Side-chain preferences in a minibinder designed against a bacterial STAS/SEC14 domain-containing protein

The target was a bacterial STAS/SEC14 domain-containing protein.

Target sequence: MPIQLIEENGGKLLVVHVSGKLVKADYEHFVPEFERLVSQHGKLRLLFDMTDFHGWEASAAWEDFKFGIEHFADIDRLAMVGDRQWQHCMAIFCKPFTKAMVRYFEQADAAEAQKWLNDA

Starting minibinder sequence: PPPDSPAGRRQRVARLVREFGPVLVEARRYARRVLRKAERRLGPGNPAAIEAVRRFLEFHVLRLAFEFRAALSAELQ

Here is the predicted structure of the unmutated complex.
Amino acid sequence: MPIQLIEENGGKLLVVHVSGKLVKADYEHFVPEFERLVSQHGKLRLLFDMTDFHGWEASAAWEDFKFGIEHFADIDRLAMVGDRQWQHCMAIFCKPFTKAMVRYFEQADAAEAQKWLNDA
Amino acid sequence: PPPDSPAGRRQRVARLVREFGPVLVEARRYARRVLRKAERRLGPGNPAAIEAVRRFLEFHVLRLAFEFRAALSAELQ
């Protein structure tokens, strides 16, 4: 399954495991589930596990762009977990906007990501 | 042509440009619409808030451009 969603902390933490190349259909699955959890709990914390992630098709990149704009206020914390150079570059690119909200973790530090997402 | 060949690589790059080009154009249009809506809600008395929204939207357009450049770099290797 190219995208797998796991609810934790009573639905306030959404863990997203990505494998392969993201396509539009992945966002058609992810976005409604994200919105349902926001309606139930308010702001969410997200873990994007990008360890097996191979990038976006253009249509998925468009959905990702819209999601980020439409839902940034619904995200309290976002942890990005990856092990590829371009994933690391993405996290560095985001840092000026994100010291309090978005962090990048190597796969070896995934437990620290979970701890950070569960901190008060 | 074979995917490993120079001609195959040129085809993949051309397809990537064809697919991402309209997305980048539409992303800029979308961002302008969002900014105009935010300006109406916030009013001229909130220039700092309007500027924050503008910078946020610019960040997401740049992020999308970065995703395209990363995909392009992968095809050129």

All structures and binding effects described here were predicted by computation, and none was measured.

The first variant changed binder phenylalanine 20 to asparagine and phenylalanine 66 to glutamine, and predicted binding was greatly reduced. Phe20, in the first helix, had rested against target Glu57, Ala58 and Ala61, while Phe66, in the second, had touched target Cys89. With polar amides replacing both rings, the binder could no longer be placed reliably. Lost hydrophobic packing was a likely cause, although this variant did not separate the two mutations.

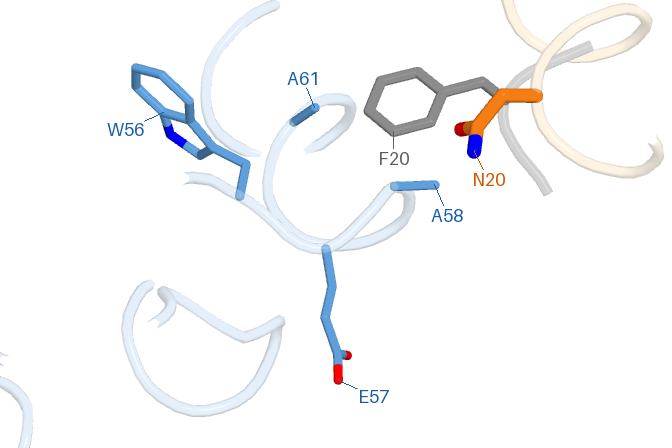
Phenylalanine 20 to asparagine, overlaid on the earlier pose, with the old side chain gray, the new one orange and target Trp56, Glu57, Ala58 and Ala61 blue. In every panel, a dashed line is a polar contact in that particular model; the description keeps to bonds found in a majority of the models.

Mutating alanine 27 to leucine and leucine 57 to methionine in the starting design gave a much poorer predicted binder. Ala27, in the first helix, had faced target Phe65, and Leu57, in the second, had met target Ile69. No dependable complex emerged for the variant. Leucine may have been too large for the space beside Phe65, but the methionine could also have contributed.

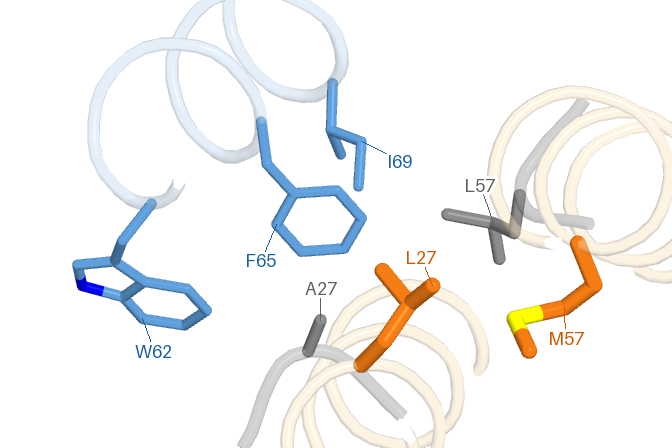
Alanine 27 to leucine and leucine 57 to methionine, overlaid on the earlier pose beside target Trp62, Phe65 and Ile69.

Histidine 60 to glutamine, in the binder's second helix, was predicted to strengthen binding. Both residues lay against Phe65, Gly68 and Ile69 on a target helix, so the gain involved no new partner. Glutamine is slimmer and more flexible than histidine, and may have settled more easily over the glycine, between its larger neighbours. This variant became the best design so far.

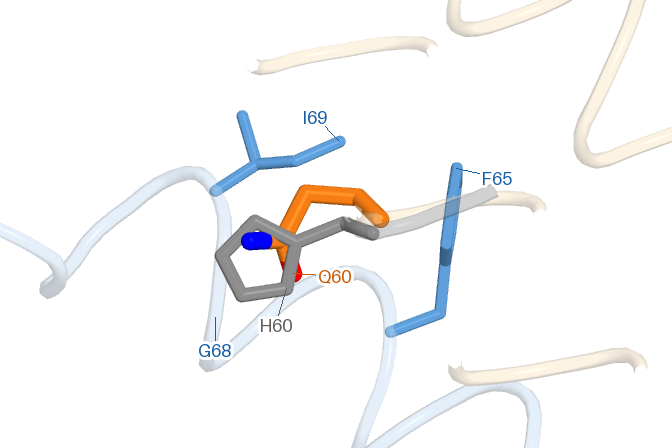
Histidine 60 to glutamine, with target Phe65, Gly68 and Ile69.

Changing the new glutamine 60 to leucine was expected to hurt binding severely. Leucine reached the same target residues, Phe65, Gly68 and Ile69, and their nonpolar character might have seemed to suit it. Its forked end may have fitted poorly, or the amide may have mattered in a way the contacts did not reveal. Gln60 was kept.

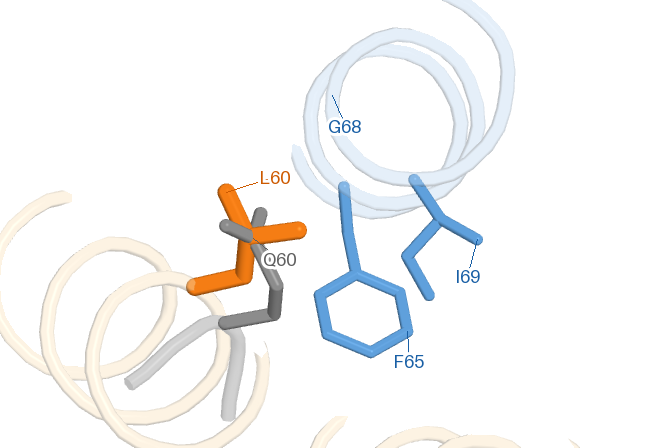
Glutamine 60 to leucine, with target Phe65, Gly68 and Ile69.

With glutamine 60 to threonine, predicted binding fell far below that of the best design so far. Threonine still touched target Phe65 and Ile69 but lost Gly68. It is polar, like glutamine, yet shorter and branched next to the backbone, which suggested that polarity could not substitute for reach and shape.

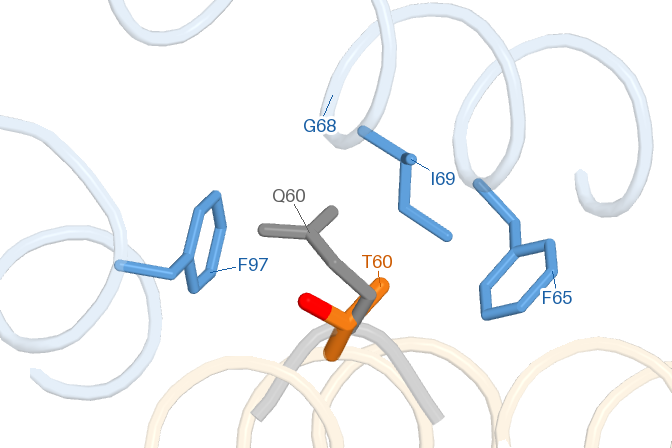
Glutamine 60 to threonine, with target Phe65, Gly68, Ile69 and Phe97.

Phenylalanine 59 to isoleucine, in the second helix, left predicted binding essentially unchanged. The ring had contacted target Cys94 and Phe97, whereas isoleucine met target Pro96, and binder Phe66 gained a contact with target Trp56. One set of nonpolar contacts apparently compensated for the other. The mutation was not carried forward.

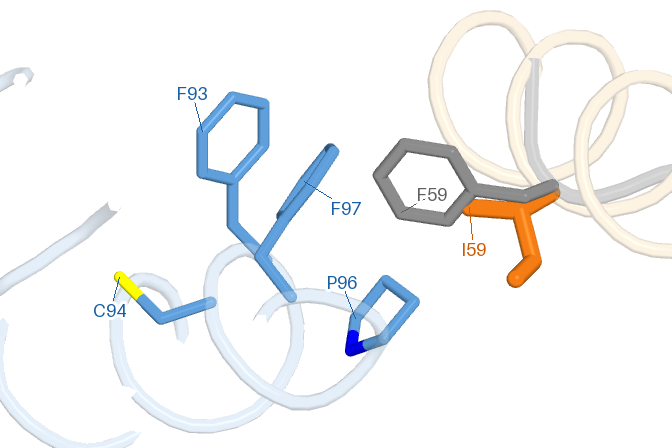
Phenylalanine 59 to isoleucine, with target Phe93, Cys94, Pro96 and Phe97.

A variant combining glutamate 26 to arginine with glutamine 60 to leucine was a poorer predicted binder than the best design so far. Position 26, in the first helix, stayed against target Trp62, and position 60 kept target Phe65, Gly68 and Ile69, but binder Leu64 lost its contact with Phe65. The penalty was smaller than with Leu60 alone, so arginine may have offset part of it, although it was never examined separately.

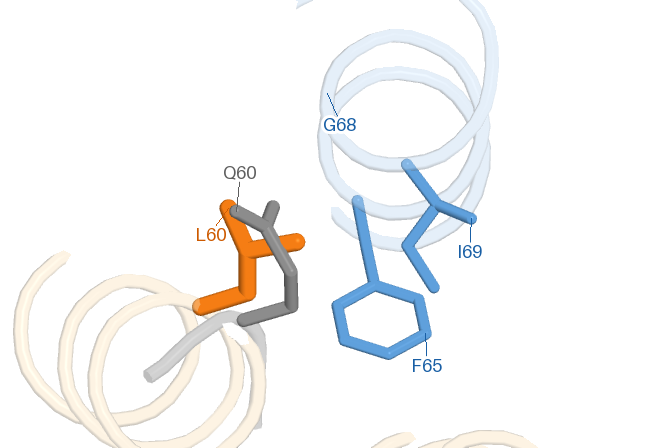
Glutamine 60 to leucine in the double variant, with target Phe65, Gly68 and Ile69.

Phenylalanine 20 to asparagine, made alone in the Gln60 design, was predicted to weaken binding drastically. The ring had covered target Glu57, Ala58 and Ala61, and without it the binder's position became uncertain. Two alanines offer a low, nonpolar surface that a small amide probably could not cover. This mutation could therefore have been enough to explain the earlier loss when it was paired with Gln66.

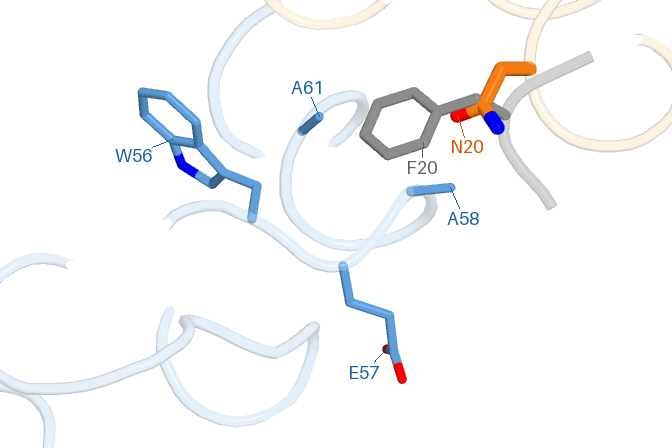
Phenylalanine 20 to asparagine, with target Trp56, Glu57, Ala58 and Ala61.

Alanine 70 to valine, farther along the second helix, improved predicted binding. Both side chains touched target Trp86, but the additional methyl groups of valine presumably buried more of the broad indole surface. The variant, carrying Gln60 and Val70, became the best design so far.

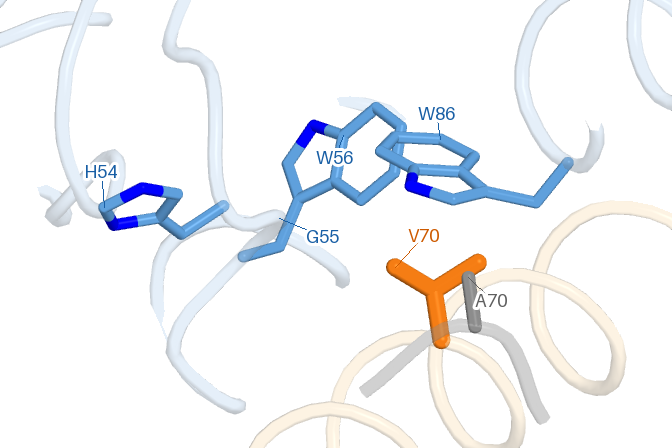
Alanine 70 to valine, with target His54, Gly55, Trp56 and Trp86.

Glutamate 26 to lysine made no appreciable difference to predicted binding. Either residue lay against target Trp62 despite the reversal of charge, which suggested that this contact relied mainly on the methylene groups they share. The binder retained Glu26.

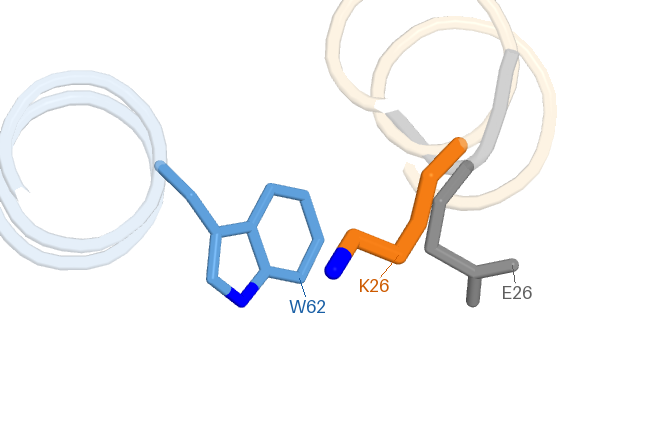
Glutamate 26 to lysine, with target Trp62.

Glutamine 60 to tyrosine produced a far poorer predicted binder. Tyrosine preserved the contacts with target Phe65, Gly68 and Ile69 and even added a hydrogen bond to the Gly68 backbone. Accommodating the large ring may have cost more than that bond returned. Together with histidine, leucine and threonine, it pointed to a site that preferred a long, slender, flexible side chain.

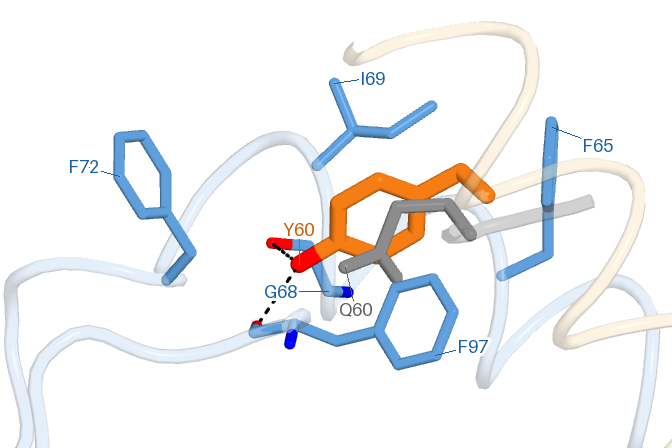
Glutamine 60 to tyrosine, with target Phe65, Gly68, Ile69, Phe72 and Phe97.

Leucine 64 to phenylalanine, in the second helix, was expected to hurt binding substantially. Both residues contacted target Ala61 and Phe65, and binder Ala27 newly touched target Trp62. The contacts alone did not explain the loss, though a rigid ring in the middle of the interface may have disturbed the fit around it.

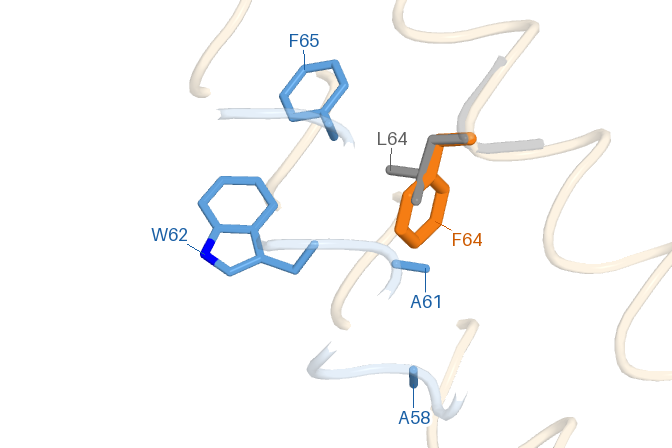
Leucine 64 to phenylalanine, with target Ala58, Ala61, Trp62 and Phe65.

Valine 61 to leucine and alanine 74 to glutamate, introduced together in the second helix, were expected to help binding. Leu61 met target Phe65, as valine had. Ala74 had only grazed target His54, whereas Glu74 lay against it, formed a hydrogen bond to it and made a salt bridge with target Arg84. These polar links to two target loops offered a plausible explanation, but the larger leucine could also have contributed. Both mutations joined Gln60 and Val70 in the best design so far.

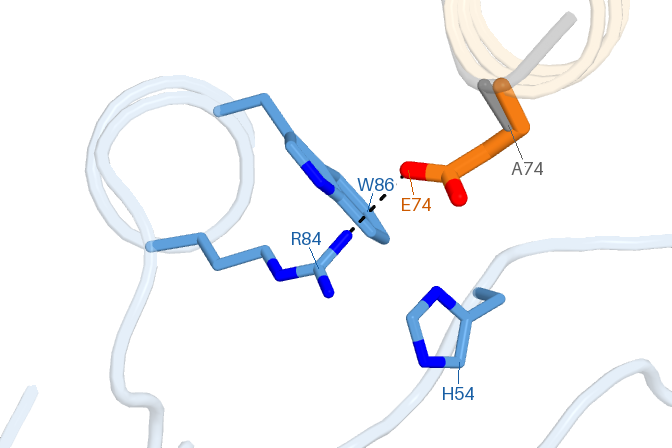
Alanine 74 to glutamate, with target His54, Arg84 and Trp86.

Leucine 61 to methionine, combined with arginine 63 to tyrosine, reduced predicted binding. Met61 maintained the contact with target Phe65. Binder Arg63 had formed a salt bridge with target Asp64 and a hydrogen bond to its backbone, and tyrosine exchanged both for packing against target Met90 and Cys94. Losing that charged anchor probably mattered, although neither mutation was examined alone.

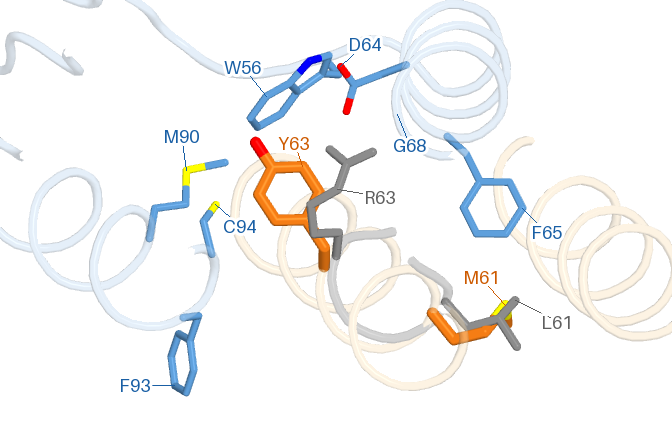
Arginine 63 to tyrosine and leucine 61 to methionine, with target residues including Asp64, Phe65, Met90 and Cys94.

Glutamate 67 to leucine, in the second helix, was predicted to weaken binding. Glu67 had touched target Trp56 and Asp64, placing two negative charges close together. Leucine removed that pairing, kept both contacts and added target Ala61, while binder Phe66 gained target Cys89. These apparently favorable changes did not account for the result. One possibility was that Glu67 helped to position binder Arg63, a helical turn away.

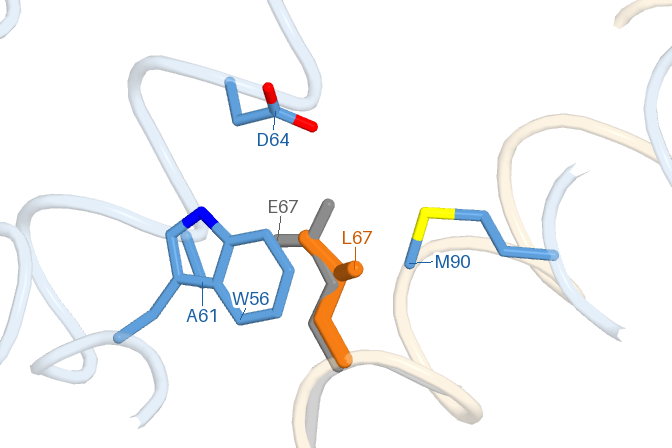
Glutamate 67 to leucine, with target Trp56, Ala61, Asp64 and Met90.

After mutation of arginine 55 to lysine, in the second helix, predicted binding was about the same. Arginine had only brushed target Phe97, and lysine had no persistent partner. Elsewhere, binder Phe66 gained target Cys89 and binder Val34 lost target Ile69. An exchange that preserved charge at the rim of the interface seemed to matter little, and Arg55 stayed.

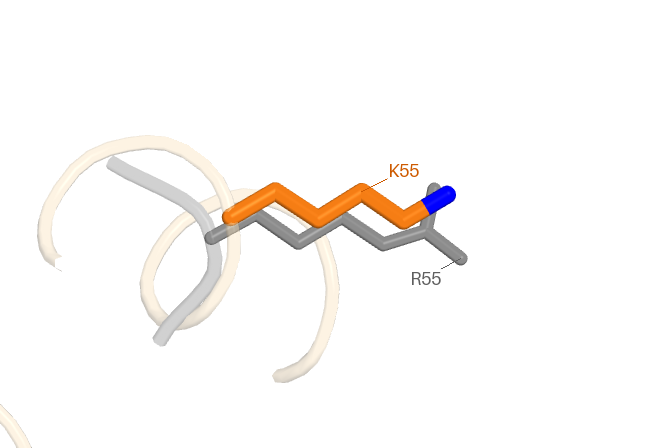
Arginine 55 to lysine, with no target residue near enough to be drawn.

Glutamate 19 to tyrosine, in the first helix, gave a much poorer predicted binder. Each side chain made only glancing contact with target Ala58, so the interface offered no clear explanation. The glutamate may instead have supported the binder's own helix, whose preceding stretch is rich in arginine.

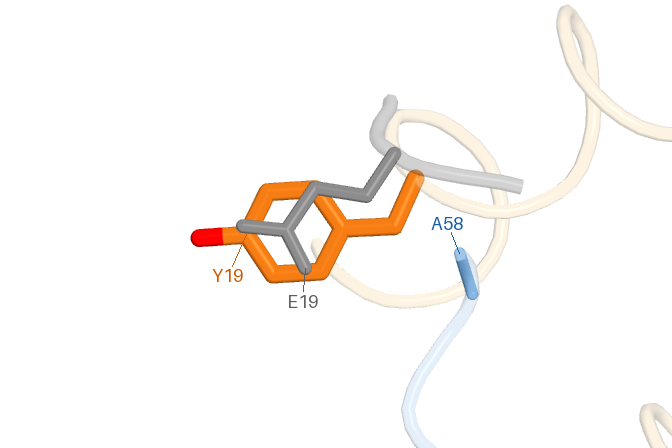
Glutamate 19 to tyrosine, with target Ala58.

Leucine 62 to alanine, in the second helix, was expected neither to help nor to hurt appreciably. In the best design so far, Leu62 had no lasting contact with the target, and alanine made none either, although binder Val34 lost its contact with target Ile69. The larger side chain appeared dispensable, but the mutation was not adopted.

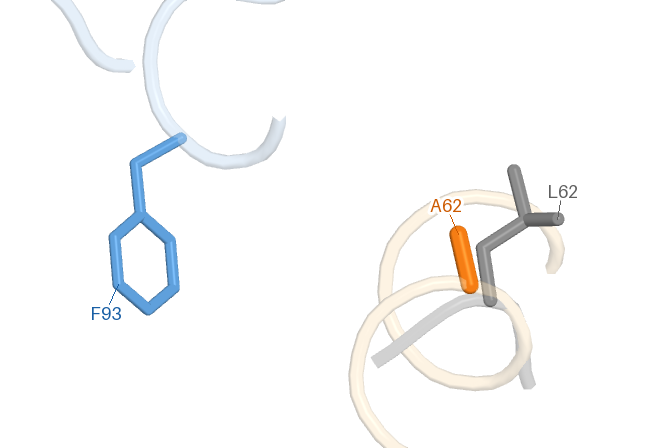
Leucine 62 to alanine, with target Phe93.

Tyrosine 30 to aspartate, in the first helix, sharply reduced predicted binding. Tyr30 had spanned target Trp62, Phe65 and Ile69, and the variant had no well-defined binding position. Aspartate probably both left this hydrophobic patch uncovered and introduced a charge that was costly to bury there.

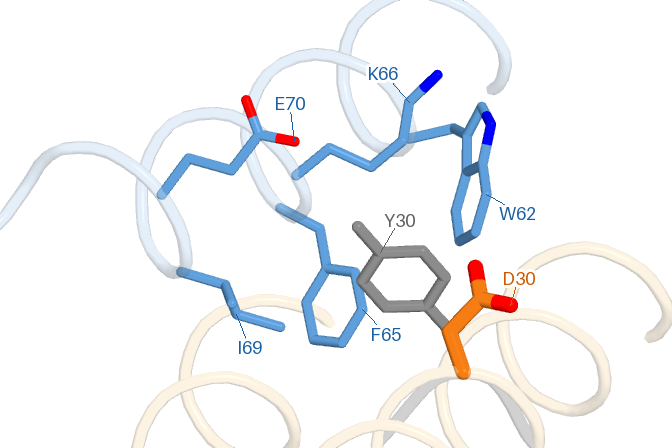
Tyrosine 30 to aspartate, overlaid on the earlier pose beside target Trp62, Phe65, Lys66, Ile69 and Glu70.

The best design overall carried histidine 60 to glutamine, valine 61 to leucine, alanine 70 to valine and alanine 74 to glutamate. It was a far better predicted binder than the starting design, and its interface was modelled with confidence.

Final minibinder sequence: PPPDSPAGRRQRVARLVREFGPVLVEARRYARRVLRKAERRLGPGNPAAIEAVRRFLEFQLLRLAFEFRVALSEELQ

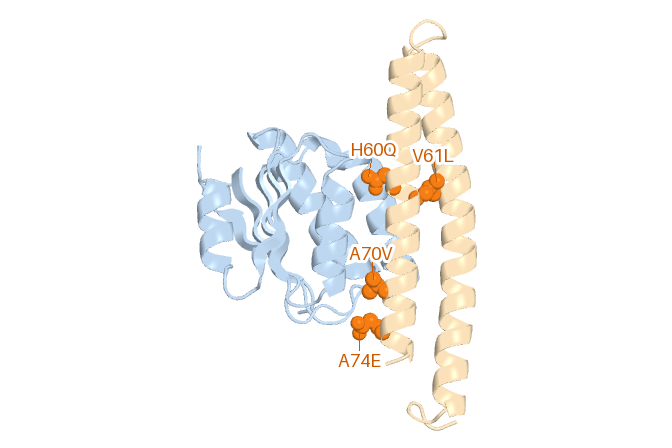
The final complex, with the target pale blue, the binder pale orange and the side chains that differ from the start as orange spheres.

Taken together, the predictions favored a binder whose two helices covered the target's helical surface from Ala58 to Phe72 with closely fitted, mostly nonpolar side chains. In the first helix, this meant aromatic rings at position 20, over target Ala58 and Ala61, and at position 30, over target Trp62, Phe65 and Ile69. In the second, it meant glutamine at 60 over target Gly68, leucine at 64 against target Ala61 and Phe65, and valine at 70 against target Trp56 and Trp86. Leucine at 61 and glutamate at 74 were favored as a pair, the latter reaching target His54 and Arg84. Binder Arg63 appeared worth keeping opposite target Asp64, and binder Glu75 made a further, untested salt bridge with target Lys21.

The predictions tolerated lysine at binder positions 26 and 55, isoleucine at 59 and alanine at 62. They disfavored small polar replacements for the rings at 20 and 30, leucine, threonine or tyrosine at 60, phenylalanine at 64, and the combination of Leu27 with Met57. They also favored keeping Glu19 and Glu67 over tyrosine and leucine, respectively, although contacts gave little reason to. Added bulk or additional contacts were thus no assurance of stronger predicted binding, particularly around target Phe65, where side-chain shape appeared to count most.